# Single-residue variants of a minibinder against sigma-70

The target is RNA polymerase subunit sigma-70 from Bacteroidota, or possibly one domain of it. Its binding site is largely helical, mixing hydrophobic and charged side chains.

Target sequence: MVGKEEKFKLLVEDNKGKLLRICRYYAPSIEDQKDMYQEILINIWKSLDSFRGESKIDTWIYRIAVNTSLGFAGKQYKRMKLNVDIETRNLSAILIEDKDDYKIKEDQLQQLQTELNQLNVIDKALIGLVLEDISTKEIADIIGITEPNVRVKIHRIKETLRTKMKGGQHE

Starting binder sequence: SREERRELFRIKARRLLRAFFGDEITEEQREEFDEEIERFIDRRLDAGITILRGVLIVIFLFMYKLSQ

Predicted starting complex, target first:
Amino acid sequence: MVGKEEKFKLLVEDNKGKLLRICRYYAPSIEDQKDMYQEILINIWKSLDSFRGESKIDTWIYRIAVNTSLGFAGKQYKRMKLNVDIETRNLSAILIEDKDDYKIKEDQLQQLQTELNQLNVIDKALIGLVLEDISTKEIADIIGITEPNVRVKIHRIKETLRTKMKGGQHE
Amino acid sequence: SREERRELFRIKARRLLRAFFGDEITEEQREEFDEEIERFIDRRLDAGITILRGVLIVIFLFMYKLSQ
């Protein structure tokens, strides 16, 4: 009991920055981020007795945080769709103002906005872990897929963006 | 802070470029991507766009330029 409480406190303090960054990737508001962070802490506490050192402690924490955040984001899916319109407006302003470097037609701009809105929660989780410089091996462990599958998903995201950029010509 | 957010954006954008293109782009193309990063930072990073979405936009703009 005393050992669990101190272990939990140290683990959370050592990883607070990582956990908050994960919350910011998935939760659109500060209130949602706080709620998500609390849910993560609860799940770390619940899982601490079952941790047997079969993986690095950092990987285990990321697994709990990502899985909790994905569950939370699923419950909040409708709110997340509503907030996307604000980000899409900002994207349009960026692309339109840079006329000298980017002569992007309105239909290509719409396609980019559509692709960004369609990026699913799993793809966001994968990209978020890449942005944290987590190796493909660790990403595979966190998400619960094989390392070749992580590489396939990264390639698929890249090719989806490439193909949709040309999608106005697709028959 | 503003400067910390800008540096974080550079780091994360370069990480995604490496993940998408690592062995497949030239040093000249990498320099072009760095210019794309700086243009995005100067114009829109603080306009309410999350770092994740901003990094994806910069990658898309880079890919669009490569297709020209």

The 68-residue binder has three helices. Helix 1 meets target L131, D133 and K158, helix 2 lies along target I94 to Y102, and helix 3 covers target L112, L116 and M165. All structures and effects on binding are computed, not measured. Each variant is compared with the parent, the best design up to that point.

## 1. L61W

L61W makes predicted binding weaker. In the parent, L61 of helix 3 rests against target L95 and Y102. The variant cannot be placed reliably on the target, possibly because the indole ring is too large for the space leucine fills.

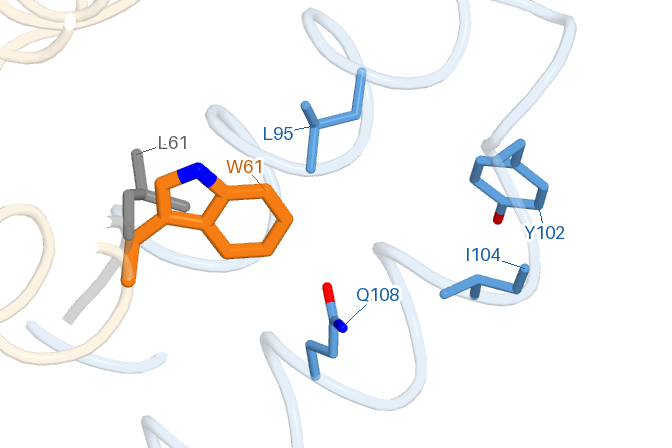
L61W beside target L95, Y102 and I104, with the old side chain in gray, the new one in orange and target residues in blue. Dashes in these pictures mark polar contacts in a single prediction; only those that persist from model to model count as bonds in the text.

## 2. Y64F

Relative to the parent, Y64F reduces modelled binding. This helix 3 tyrosine hydrogen-bonds to the backbone of target K103 and contacts target I104 and M165. Phenylalanine keeps the ring but lacks the hydroxyl, which suggests that the hydrogen bond matters, although the variant's pose is uncertain.

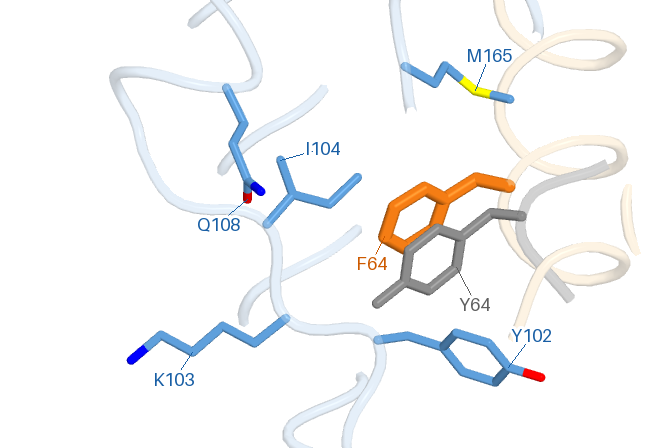
Y64F among target K103, I104 and M165.

## 3. L8E

The helix 1 change L8E greatly strengthens predicted binding. Leucine has no consistent partner on the target, whereas glutamate forms a salt bridge with target R24. The gain probably comes from giving an idle position a charge that complements this basic patch. The variant becomes the parent.

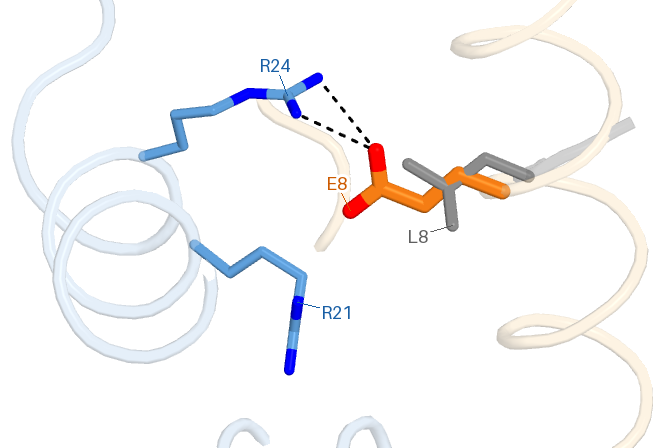
L8E with target R21 and R24.

## 4. F60Y

For F60Y, computed binding holds about level. Either ring at this helix 3 position lies against target L112 and M165, so the hydroxyl appears to add little. Elsewhere, binder R53 loses its hydrogen bond to target N117. The parent keeps phenylalanine.

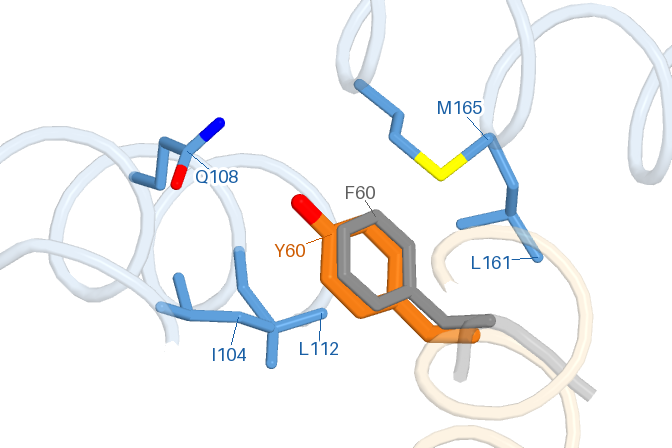
F60Y near target L112, L161 and M165.

## 5. A19I

With A19I applied, binding is expected to fall sharply. Alanine in helix 1 only grazes target V130 and I154, and isoleucine engages them fully. However, binder E8 loses its salt bridge to target R24 and approaches the like-charged target E132, while binder R53 leaves target L116. The added bulk may shift the binder, costing more than the local packing returns.

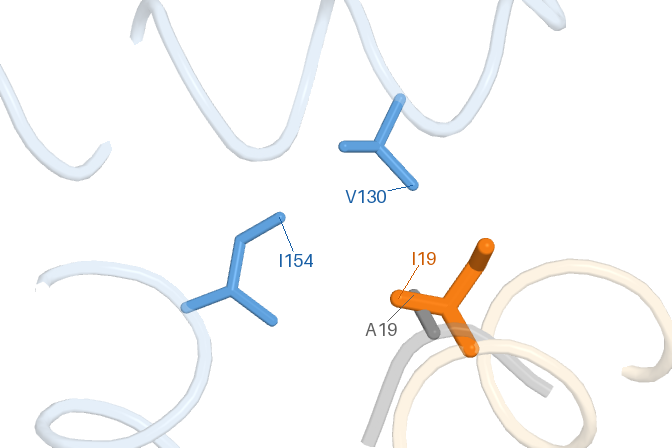
A19I facing target V130 and I154.

## 6. T50W

Taken on its own, T50W appears to disfavor binding in the model. This loop threonine sits at the edge of target R24 and Y25. Tryptophan reaches target Y26, A27 and P28, and binder R44 gains contact with target L91. These added contacts do not explain the decline.

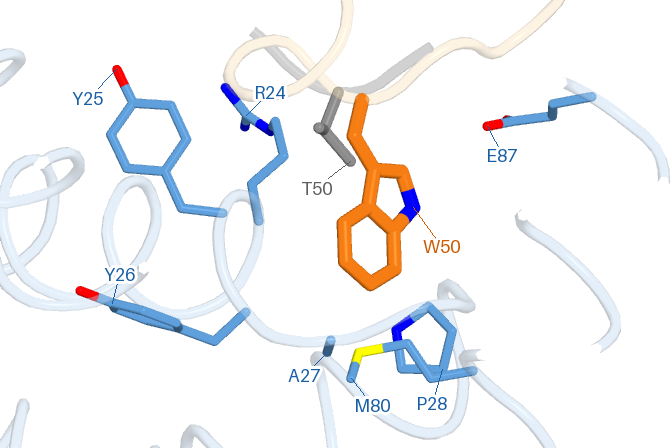
T50W alongside target R24 to P28.

## 7. F20D

F20D makes predicted binding much weaker. From helix 1, the phenylalanine nestles among target I154, I157, K158 and L161, and its backbone hydrogen-bonds to that lysine. No dependable pose emerges with aspartate, which presumably removes the hydrophobic packing and places a charge where shedding water is costly.

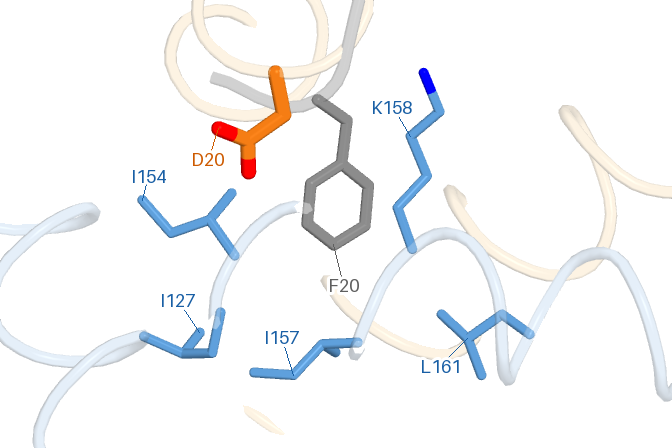
F20D laid onto the parent's pose, with target I154, I157, K158 and L161.

## 8. R44F

Relative to the parent, R44F improves modelled binding. The helix 2 arginine contacts target I94, hydrogen-bonds to its backbone and pairs with target E97. Phenylalanine gives up the polar links and lies against target I94 and L95, while binder F40 gains contact with target L95, D98 and Y102. This stretch seems to reward nonpolar packing over the salt bridge. R44F joins L8E in the parent.

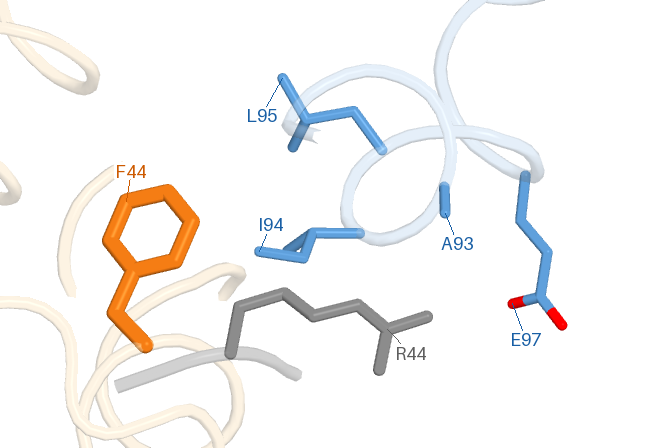
R44F beside target I94, L95 and E97.

## 9. L16Y

The helix 1 change L16Y severely weakens predicted binding. Leucine makes only glancing contact with target I127, V130 and L131, and the tyrosine variant has no well-defined placement. Light contact evidently need not mean there is room for a larger, more polar side chain.

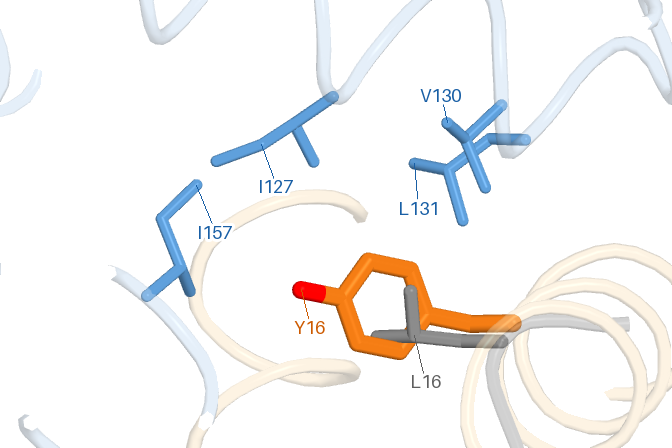
L16Y near target I127, V130 and L131.

## 10. M63Y

For M63Y, computed binding worsens. Methionine in helix 3 fits against target K158, R162 and M165. Tyrosine adds hydrogen bonds to target E159 and R162 but no longer reaches target M165. Elsewhere, binder F20 and E24 gain interactions, while binder E36 and Y64 lose packing with target Y102 and K103, respectively. A flexible, nonpolar chain may suit this spot better than a rigid ring.

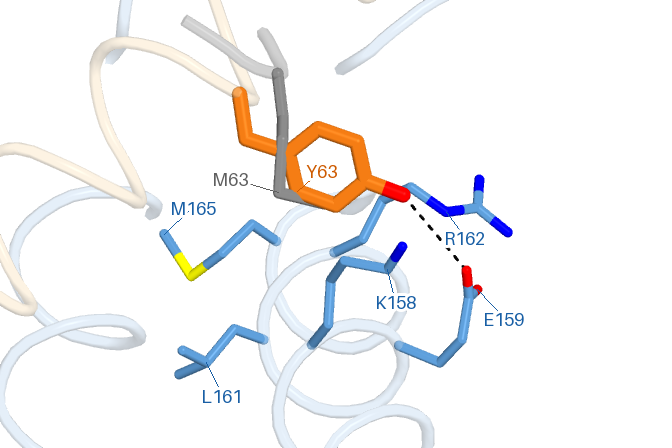
M63Y among target K158, E159, R162 and M165.

## 11. R53N

With R53N applied, binding is expected to be roughly maintained. The helix 3 arginine contacts target L116 and hydrogen-bonds to target N117, whereas the shorter asparagine touches target I86 instead. The exchange seems even, and the parent keeps arginine.

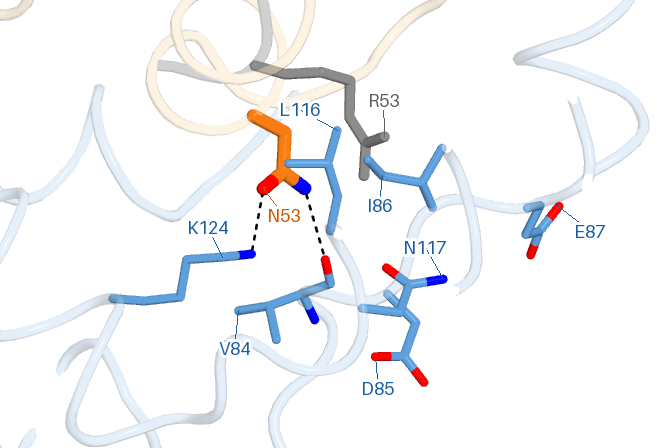
R53N with target I86, L116 and N117.

## 12. L61W

Made alone in the parent carrying L8E+R44F, L61W appears to strongly disfavor modelled binding. Leucine contacts target L95 and Y102, while tryptophan trades the former for target I104. Binder F20 and E24 gain interactions, but binder R15 loses packing with target L131, binder R18 its salt bridge to target D133, and binder E36 its hydrogen bond to target Y102. As in variant 1, the ring is probably too bulky, here disturbing distant contacts.

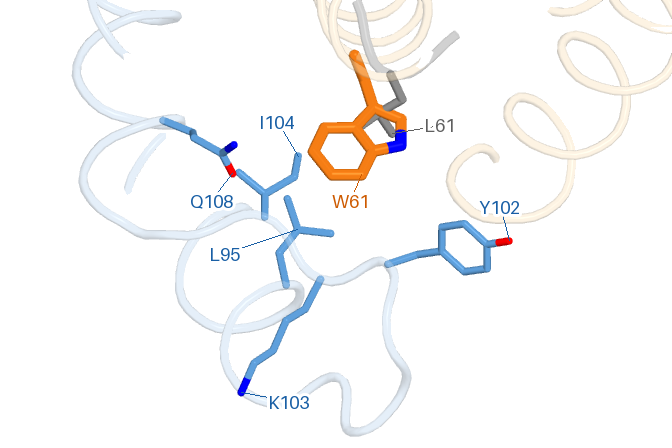
L61W next to target L95, Y102 and I104.

## 13. R53V

R53V makes predicted binding essentially no different. Valine only brushes target L116 and cannot keep the hydrogen bond to target N117, while binder E24 gains a salt bridge to target K158. Together with R53N, this suggests that the arginine's contacts are dispensable. The change is not carried forward.

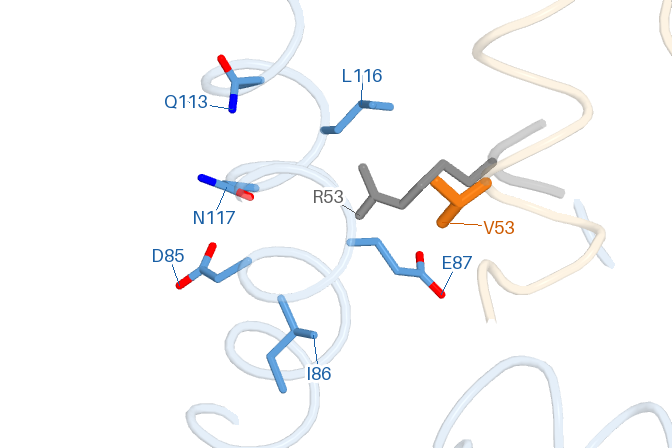
R53V near target E87, L116 and N117.

## 14. K12A

Relative to the parent, K12A greatly improves computed binding. The helix 1 lysine forms a salt bridge with target E132 but also sits near the positive target R21. Alanine drops both interactions and keeps contact with target L131. Binder R5 and E8 now settle against target R24, despite the like charge of R5, and binder L52 loses contact with target L131. Relief of repulsion or crowding plausibly outweighs the lost salt bridge. The parent is now L8E+R44F+K12A.

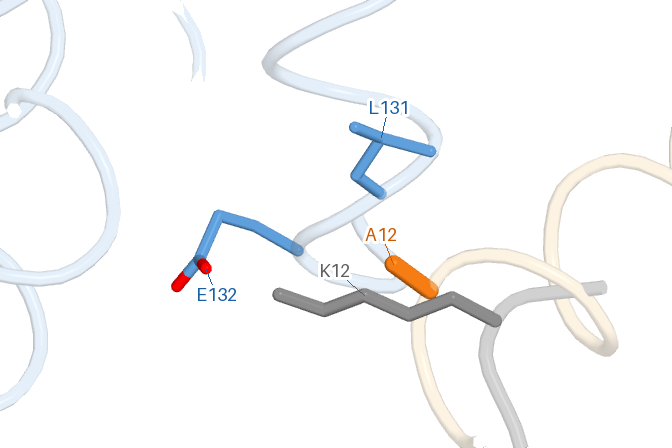
K12A beside target L131 and E132.

## 15. L56D

The helix 3 change L56D drastically weakens predicted binding. Leucine rests against target L116 and I127, and with aspartate the model finds no trustworthy arrangement. As with F20D, a carboxylate on a hydrophobic surface is the likely cause.

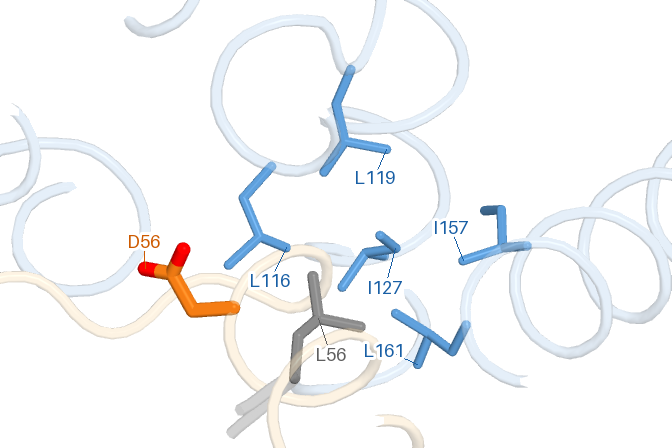
L56D laid onto the parent's pose, with target L116, L119 and I127.

## 16. T50W

For T50W in the current parent, modelled binding worsens greatly. Threonine now lies against target Y26, A27 and P28. Tryptophan leaves the first of these, reaches target M80 and V84, and makes a backbone hydrogen bond to target E87. Despite gains elsewhere, binder I51 loses its packing and backbone hydrogen bond with target R24, and binder L52 loses contact with target K124. Tryptophan fares poorly in both parents, perhaps because the loop cannot easily accommodate its bulk.

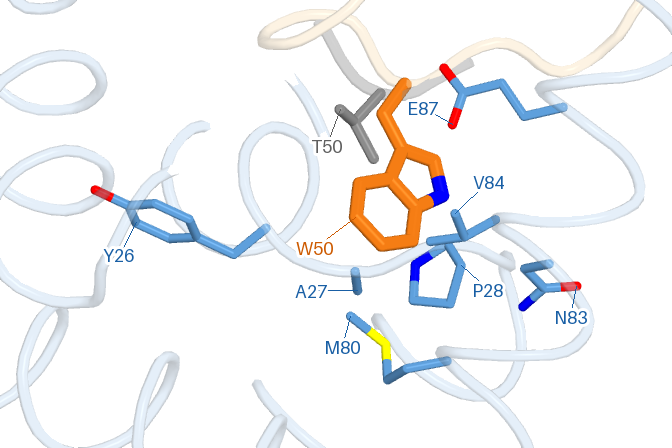
T50W among target Y26, A27, P28, M80, V84 and E87.

## 17. E36Y

With E36Y applied, binding is expected to stay about the same. Tyrosine in helix 2 preserves the glutamate's contact with target Y102 but not its hydrogen bond. Binder Y64 replaces binder K65 against that ring, and hydrogen bonds from binder I51 to target R24 and binder Y64 to target Q108 disappear. The contacts do not show why these losses cost so little. The parent is retained.

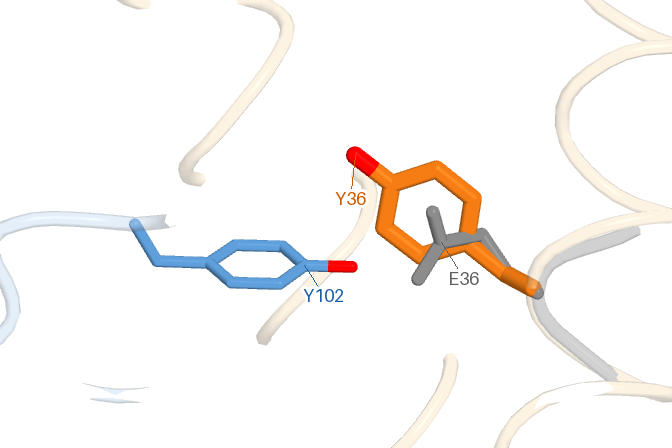
E36Y with target Y102.

## Final design and target preferences

The best design is L8E+K12A+R44F, which has a confidently modelled interface and is predicted to bind far better than the start.

Final binder sequence: SREERREEFRIAARRLLRAFFGDEITEEQREEFDEEIERFIDRFLDAGITILRGVLIVIFLFMYKLSQ

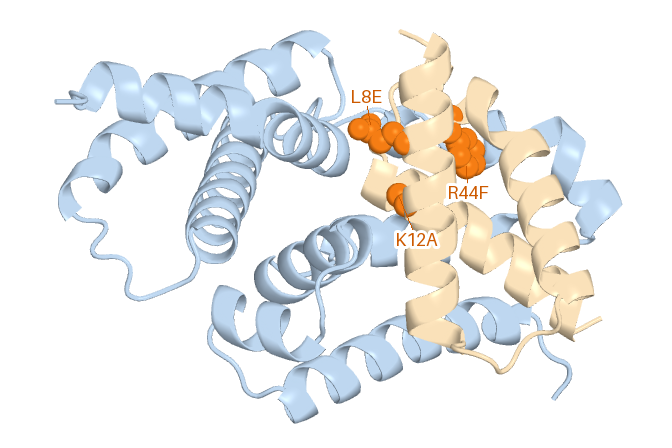
The final complex, with the target in pale blue, the binder in pale orange and the side chains of L8E+K12A+R44F as orange spheres.

The predictions favor a closely fitted hydrophobic core: binder F20 against target I154 and I157, binder L56 against target L116 and I127, and binder L61 and F44 around target L95. They prefer methionine to tyrosine at binder position 63, and tyrosine to phenylalanine at 64, where it hydrogen-bonds to the backbone of target K103. Near the basic target R21 and R24, they favor an acidic side chain at binder position 8 and a small, neutral one at 12.

Binder positions 36, 53 and 60 tolerate the changes tried. The predictions argue against aspartate at binder positions 20 and 56, and against the larger side chains tried at 16, 19, 50 and 61, even where the extra bulk adds local contacts.